# Substitutions in a minibinder against a histidine-containing phosphotransfer protein

The target is a histidine-containing phosphotransfer protein from Myrtoideae.

Target sequence: MMDLINSFLRDGDNSMRDLADLLNARNVDFTKVTTAAHLIKGGGNSLGGCRVVAAARALINASFDQDKLRCETSHEWVVNEYYHFRDILRTLYQMERAVINNESRRRG

Starting binder, the first template: MKKDDLSKEELIKKAERMKKELKKDHRVMEKNGDSNAGLFEKLMKELFKLFDEFKKSSDSKIDEILKKILEVIRQIMKVNREAAKK

The predicted pose of the binder on its target:
């Protein structure tokens, strides 16, 4: 669980930067937009981020249609849902750490 | 303590944010007619009850309550994974 969270948050944070750069470009590379969105969708599926998966799917569909306006709208949705999901995952990570640390404290 | 451990108060603040996000997930399930919306609601209510117990608990009971919270969250995540596939 904790390793999966760390891996996803690293990939997700990178994807947020990549999507912003890609959609600010004069010519949008829709293949790279799709790749970044698939990373978010895959991690959301694995960790139970149902709303972030829906947002990522919308971005993938917009990118497949090469529709820049829908990509921009879907990107805003992905960013919002990703950072809300990230807060949940960080909370879960910290709760698991708190349990582990309390068990370790009893060793001494 | 380790520097990246959160205090009880910080965990309570994060739990309040989690409550808001789970309510959004539940509303989406209801809107979509997800067959697991009722199970999600039951798990969500149990989790919120455990958050209240955590808030009121003494330091000696925090570990026990956190383990129960984590188990309920794992069940909620299972339900969310099923919803995400559709």
């Amino acid at each position: 669980m904790m390793d999966l969270i760390n891996s996803f948050l690293r990939d997700g944070d990178n994807s947020m930067r990549d999507l912003a750069d890609l959609l600010n470009a004069r010519n949008v590379d829709f293949t790279k937009v799709t790749t970044a969105a698939h990373l978010i969708k895959g991690g959301g599926n694995s960790l139970g981020g149902c709303r972030v998966v829906a947002a990522a799917r919308a971005l993938i569909n917009a990118s497949f249609d090469q529709d820049k306006l829908r990509c921009e709208t879907s990107h805003e949705w992905v960013v919002n849902e990703y950072y809300h999901f990230r807060d949940i995952l960080r909370t879960l990570y910290q709760m698991e750490r708190a349990v582990i640390n309390n068990e370790s404290r009893r060793r001494g | 303590m380790k520097k990246d451990d959160l205090s009880k108060e910080e965990l309570i603040k994060k739990a309040e944010r989690m409550k808001k996000e789970l309510k959004k997930d539940h509303r989406v399930m209801e809107k979509n007619g997800d067959s697991n919306a009722g199970l999600f609601e039951k798990l969500m209510k149990e989790l919120f009850k455990l958050f209240d117990e955590f808030k009121k608990s003494s330091d000696s009971k925090i570990d026990e309550i956190l383990k129960k919270i984590l188990e309920v969250i794992r069940q909620i995540m299972k339900v969310n994974r099923e919803a995400a596939k559709k």

All structures and all effects on binding described here come from computer prediction, not from measurement.

## Design 1: D5L

Binder Asp5, in the N-terminal loop, forms a salt bridge with target Arg97 and a hydrogen bond to Asn101. Replacing it with leucine is predicted to be harmless, though no improvement, so the template stays. Leu5 gives up both polar bonds and rests against Asn101, while binder Asp63 gains a hydrogen bond to target Asn102. The loop's polar bonds appear dispensable.

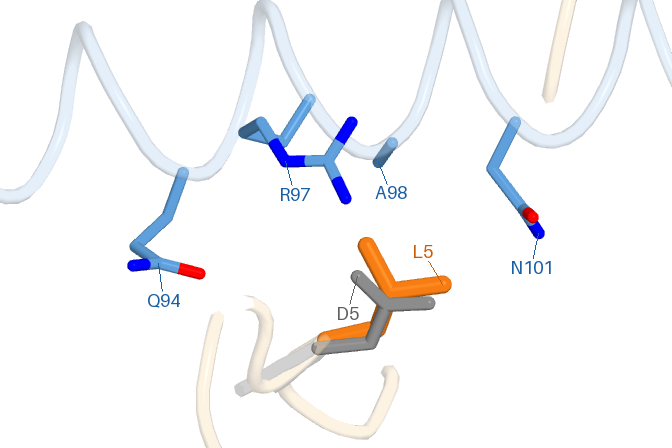
D5L beside target Gln94, Arg97, Ala98 and Asn101, with the old side chain gray, the new one orange and target residues blue, as in all the close-ups. Here and below, any dashes link polar atoms that lie close in one sampled model; only those that persist from model to model count as bonds in the text.

## Design 2: K14Y

Lys14, on the binder's first helix, lies against target Thr91. With tyrosine here, predicted affinity decreases, and the substitution is dropped. The ring reaches target Arg90, Thr91 and Gln94, with a backbone hydrogen bond involving Thr91. However, binder Met77 loses target Met1 and Leu47, and binder Glu21 nears the like-charged target Asp87. Accommodating the ring may disturb better interactions elsewhere.

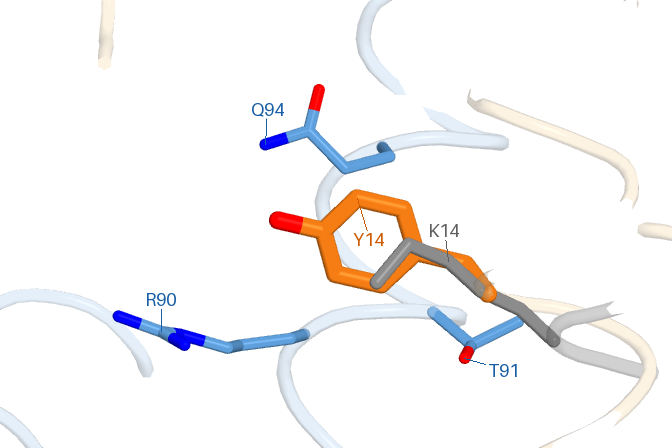
K14Y with target Arg90, Thr91 and Gln94.

## Design 3: L66W

On the binder's third helix, Leu66 packs against target Val99. Tryptophan is predicted to be very harmful, and leucine is kept. Trp66 touches both Met95 and Val99, but the distant backbone hydrogen bond between binder Ala84 and target Arg57 disappears. The indole is hydrophobic enough for this patch, yet may be too bulky to let the helix settle.

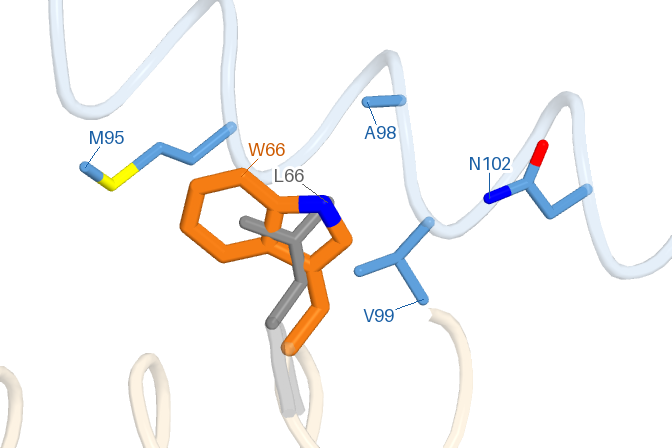
L66W with target Met95, Ala98, Val99 and Asn102.

## Design 4: A84F

Binder Ala84, near the end of the third helix, touches target Cys50 and Val53 and makes that backbone hydrogen bond to Arg57. Predicted affinity decreases with phenylalanine, leaving the template unchanged. Phe84 retains only Cys50, and binder Phe51 loses target Met95. A small side chain probably lets this end of the helix approach more closely.

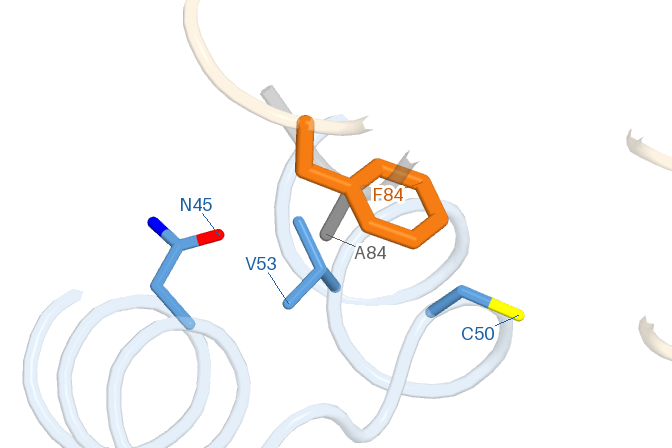
A84F with target Asn45, Cys50 and Val53.

## Design 5: A83Q

The neighboring binder residue, Ala83, only grazes target Cys50. Glutamine in its place is predicted to be harmful and is not adopted. Gln83 makes fuller contact with Cys50, but binder Ala84 loses Val53 and Arg57, and binder Phe51 again parts from Met95. These losses resemble those of A84F, suggesting little spare room around the helix end.

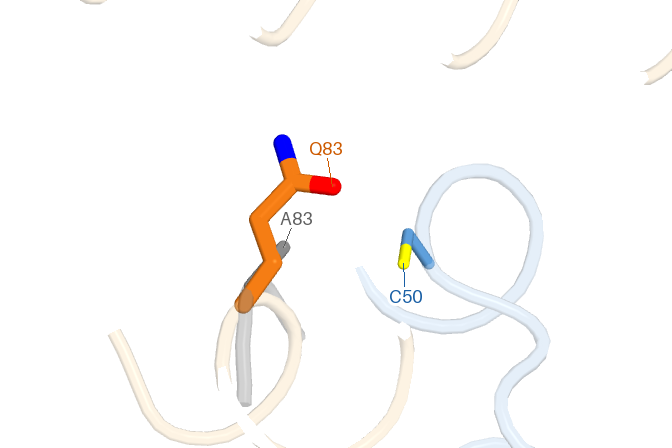
A83Q with target Cys50.

## Design 6: D63R

Asp63 sits early in the binder's third helix, against target Asn102. When it becomes arginine, predicted affinity increases, and this design becomes the template. Arg63 also lies against Asn102, so the contacts alone do not explain the gain. Plausibly, a long, positive side chain suits the neighborhood of target Glu103 better than a short, negative one.

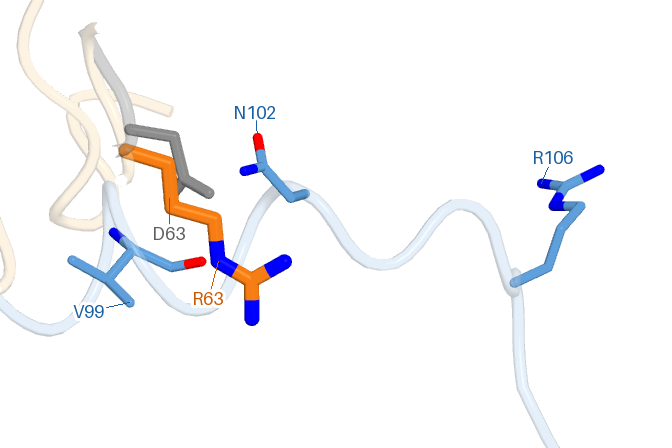
D63R with target Val99, Asn102 and Arg106.

## Design 7: R74L

Midway along the third helix, binder Arg74 forms a salt bridge with target Glu96. Changing it to leucine causes a large decrease in predicted affinity, so arginine remains. Leu74 touches target Met1 instead, and binder Leu66 loses a contact with Met95 that it makes in the current template. The new hydrophobic contact seems a poor exchange for pairing with the charge of Glu96.

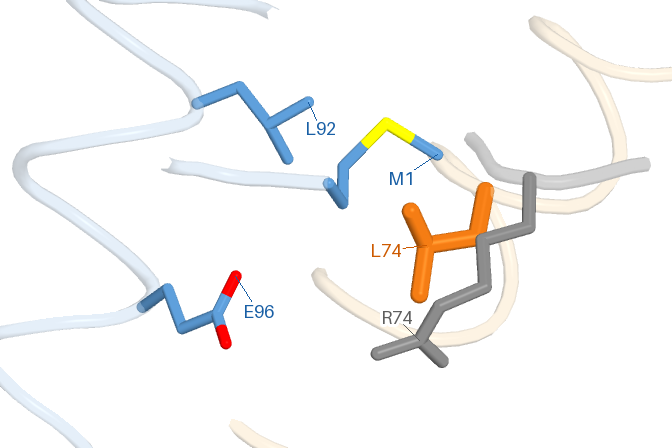
R74L with target Met1, Leu92 and Glu96.

## Design 8: L66E

Binder Leu66 now rests on target Met95 and Val99. Glutamate is predicted to be strongly harmful and is discarded. Glu66 merely brushes Met95 and Ala98, while the binder loses the polar bonds of Asp5 and the backbone bond of Ala84. A carboxylate is costly to bury against nonpolar side chains. Taken with L66W, this suggests that position 66 needs both hydrophobicity and moderate size.

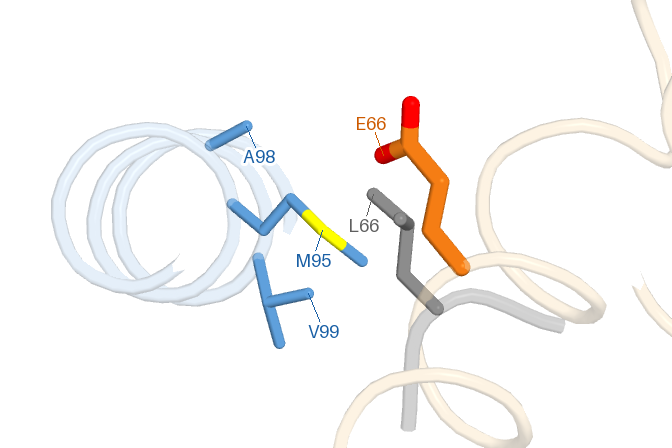
L66E with target Met95, Ala98 and Val99.

## Design 9: M1N

The binder's own Met1 has no lasting contact with the target. Asparagine leaves predicted affinity essentially unchanged, and the template stands. Asn1 finds no stable partner either, as might be expected of a chain end outside the interface.

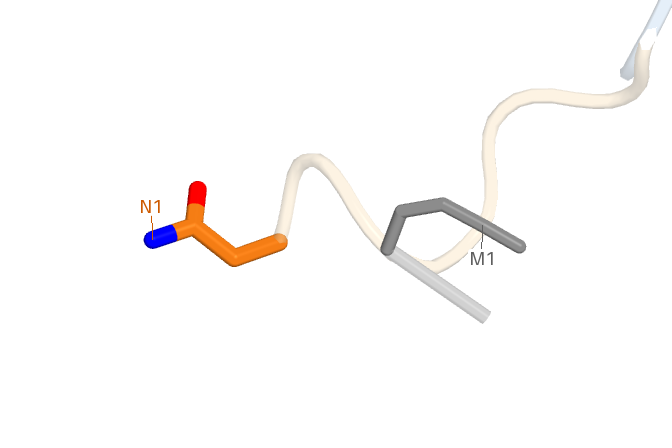
M1N, with the old binder laid onto the new pose and no target residue near enough to draw.

## Design 10: E21Y

Glu21, on the binder's first helix, forms a salt bridge and a backbone hydrogen bond with target Arg51, hydrogen-bonds to His84, and packs against His84 and Ile88. Tyrosine is predicted to be helpful, and E21Y joins D63R in the template. Tyr21 gives up the salt bridge and the bond to His84, but keeps the backbone bond and nestles among Arg51, His84, Phe85 and Ile88. The ring probably covers this partly aromatic surface better than a carboxylate can, while binder Asp25 still supplies a charged partner for Arg51.

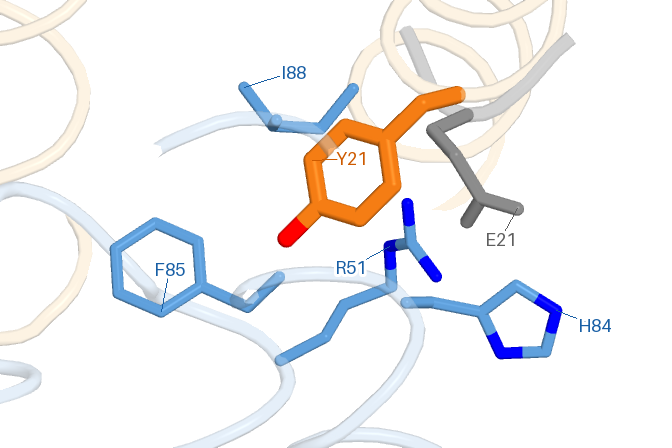
E21Y with target Arg51, His84, Phe85 and Ile88.

## Design 11: R17H

One helical turn earlier, binder Arg17 makes a salt bridge with target Asp87. Histidine is predicted to be harmless but brings no gain, and is not carried forward. The shorter, mostly neutral His17 only skims Asp87 and Ile88. This salt bridge apparently contributes little, perhaps because water competes for both charges.

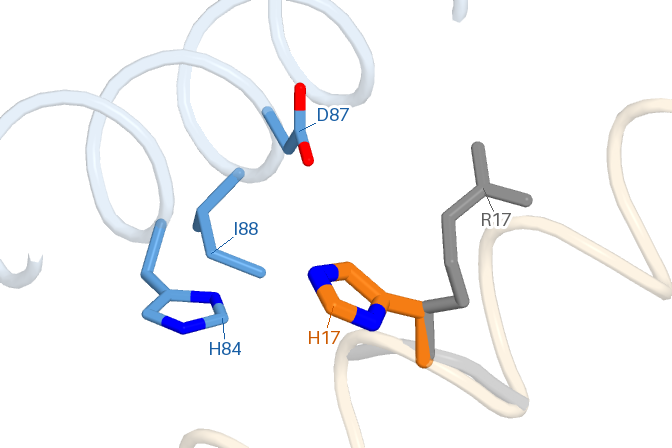
R17H with target His84, Asp87 and Ile88.

## Design 12: D5L

In the updated template, binder Asp5 still bonds to target Arg97 and Asn101. Leucine again makes no appreciable difference to predicted affinity, so aspartate stays. This time Leu5 leans on Arg97. The same outcome in two backgrounds strengthens the inference that this loop position does not depend on polar bonds.

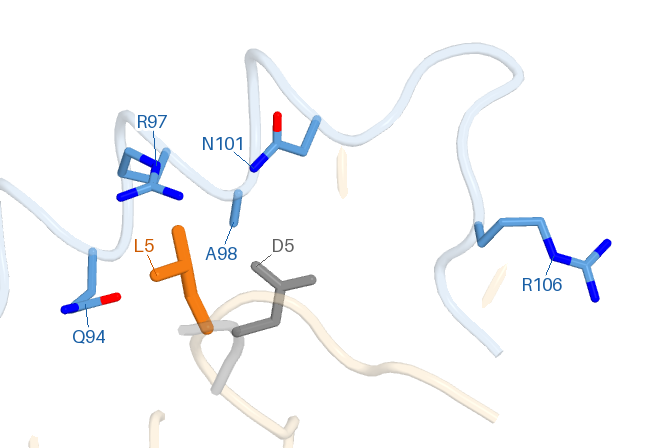
D5L with target Gln94, Arg97, Ala98, Asn101 and Arg106.

## Design 13: R81K

Binder Arg81, late in the third helix, makes only glancing contact with target Asn45, Ser46 and Gly48. Predicted affinity holds steady with lysine, and the template is retained. Lys81 settles against Ser46. Both residues are long and positive, and nothing here seems to require arginine's guanidinium group.

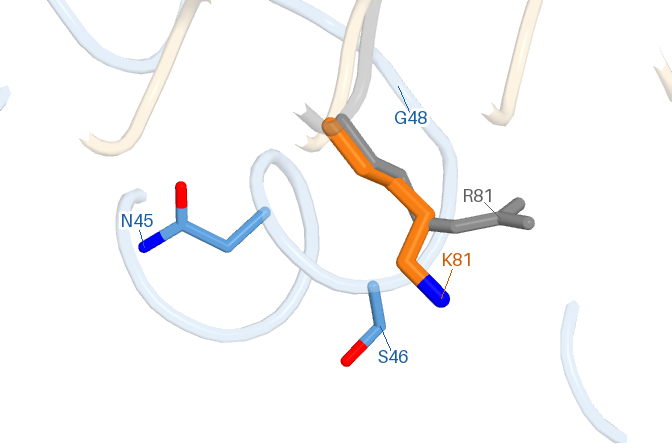
R81K with target Asn45, Ser46 and Gly48.

## Design 14: K2L

Lys2, in the binder's N-terminal loop, does not consistently touch the target. The change to leucine is predicted to be neutral and is set aside. Leu2 likewise remains without a regular partner. A salt bridge appears elsewhere, between binder Arg63 and target Glu103, but brings no evident benefit.

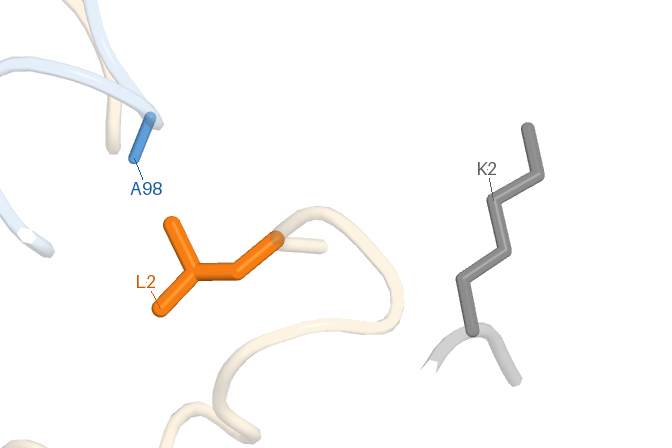
K2L near target Ala98, with the old binder laid onto the new pose.

## Design 15: R63Q

In the template, binder Arg63 now extends across target Val99, Asn102 and Glu103. With glutamine, predicted affinity decreases sharply, so arginine is preserved. Gln63 contacts only Val99, and the binder adopts a different pose. Arginine outperforms both aspartate and glutamine in these predictions, so simply removing a negative charge seems insufficient. Its reach, its positive charge or both may matter, though the changed pose makes a purely local explanation uncertain.

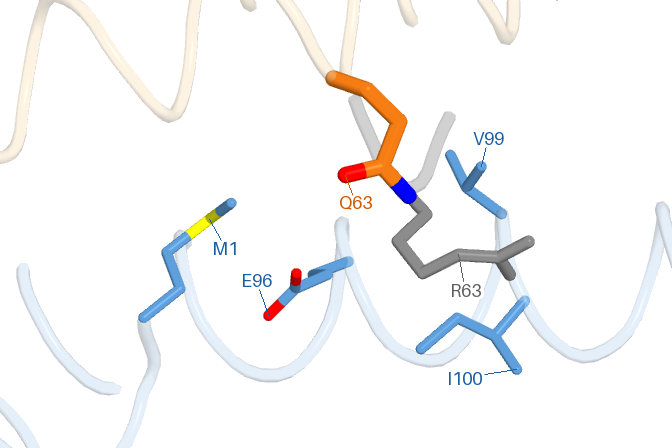
R63Q with target Met1, Glu96, Val99 and Ile100, the old binder laid onto the new pose.

## Design 16: L70F

Binder Leu70, on the third helix, packs against target Met95 and Glu96. Phenylalanine is predicted to be highly harmful, and the template keeps leucine. Phe70 touches Glu96 but loses Met95, and farther along the helix, binder Ala84 loses target Val53. The flat, rigid ring probably cannot fit where the branched leucine does.

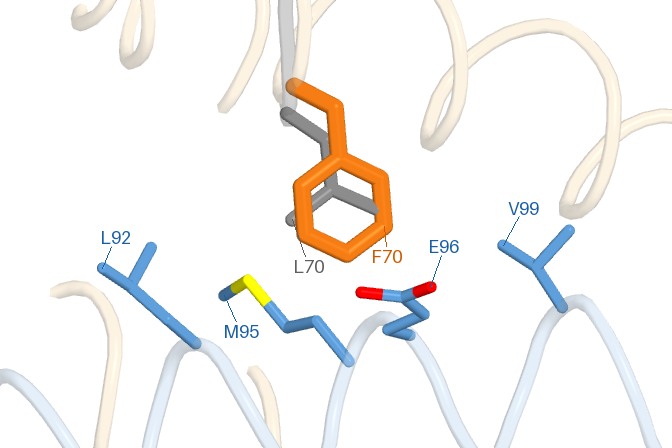
L70F with target Leu92, Met95, Glu96 and Val99.

## Design 17: L70S

The same binder leucine, lying against target Met95 and Glu96, now becomes serine. Predicted affinity decreases, though less than with phenylalanine, and this substitution is also dropped. Ser70 hydrogen-bonds to Glu96, but the Met95 contact is lost, as is that between binder Ala84 and target Val53. Both replacements give up Met95, suggesting that leucine's fit there is worth more than added bulk or a new hydrogen bond.

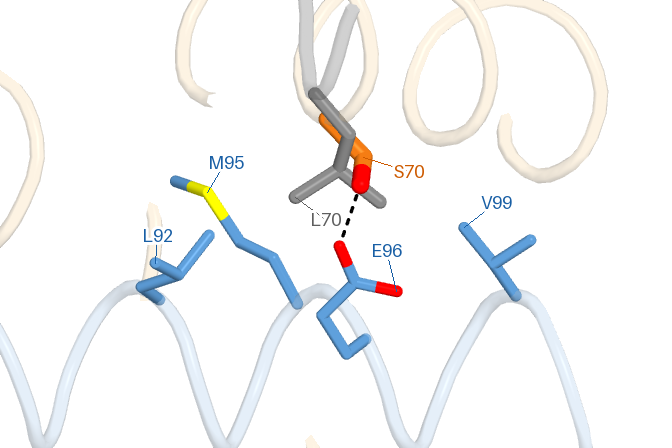
L70S with target Leu92, Met95, Glu96 and Val99.

## Design 18: L6Y

Leu6, in the binder's N-terminal loop, rests against target Gln94. Tyrosine is predicted to be harmless, with no advantage that would change the template. Tyr6 instead touches Ala98 and hydrogen-bonds to Asn102. The loop seems able to trade one set of contacts for another at little cost.

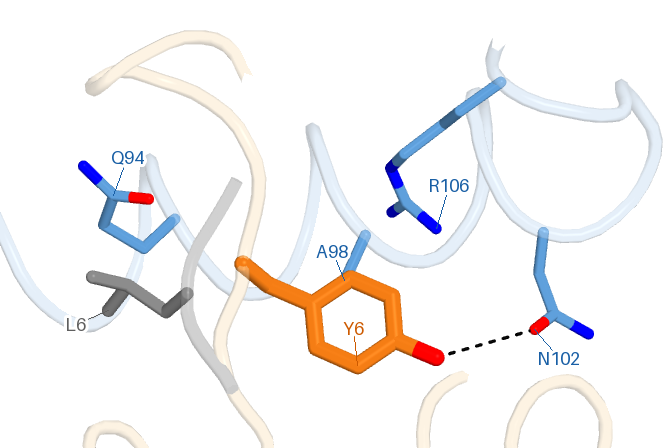
L6Y with target Gln94, Ala98, Asn102 and Arg106.

## The resulting binder

The best design overall is design 10, which carries D63R and E21Y. Its predicted affinity is far higher than that of the starting binder, and its interface is modelled with confidence.

Final sequence: MKKDDLSKEELIKKAERMKKYLKKDHRVMEKNGDSNAGLFEKLMKELFKLFDEFKKSSDSKIREILKKILEVIRQIMKVNREAAKK

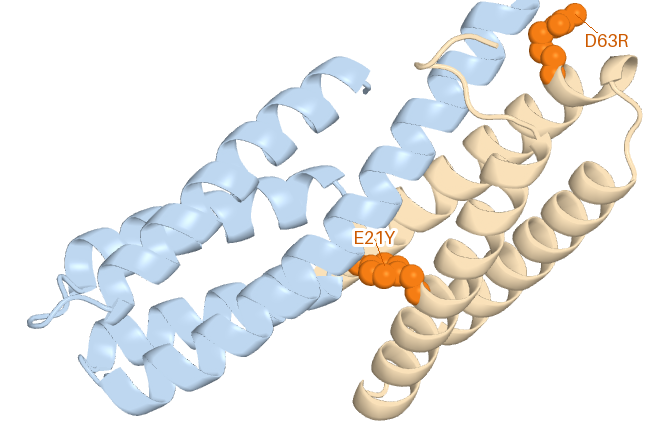
The whole final complex, with the target pale blue, the binder pale orange and the side chains that differ from the start as orange spheres.

## What this target wants from a binder

The predictions favor a third helix that fits closely along target Leu92, Met95, Glu96 and Val99. Binder positions 66 and 70 do best with medium-sized aliphatic side chains, leucine among those tried. Binder Ile69, Ile73 and Met77 continue this hydrophobic strip, although they are untested. Beside it, arginine is favored at position 74, pairing with target Glu96, and at position 63, reaching Val99, Asn102 and Glu103.

On the first helix, the predictions favor tyrosine at position 21, against target Arg51, His84, Phe85 and Ile88, even at the price of a salt bridge. Near target Cys50 and Val53, they favor keeping binder positions 83 and 84 as small as alanine.

The changes to avoid are aromatic bulk at binder positions 14, 66, 70 and 84, a longer side chain at 83, acidic or small polar residues in the leucine strip, and loss of arginine at 63 or 74. The N-terminal loop and positions 17 and 81 tolerate the substitutions tried, with no predicted gain. A new local contact is no guarantee of higher predicted affinity, especially when the rest of the interface loses contacts in exchange.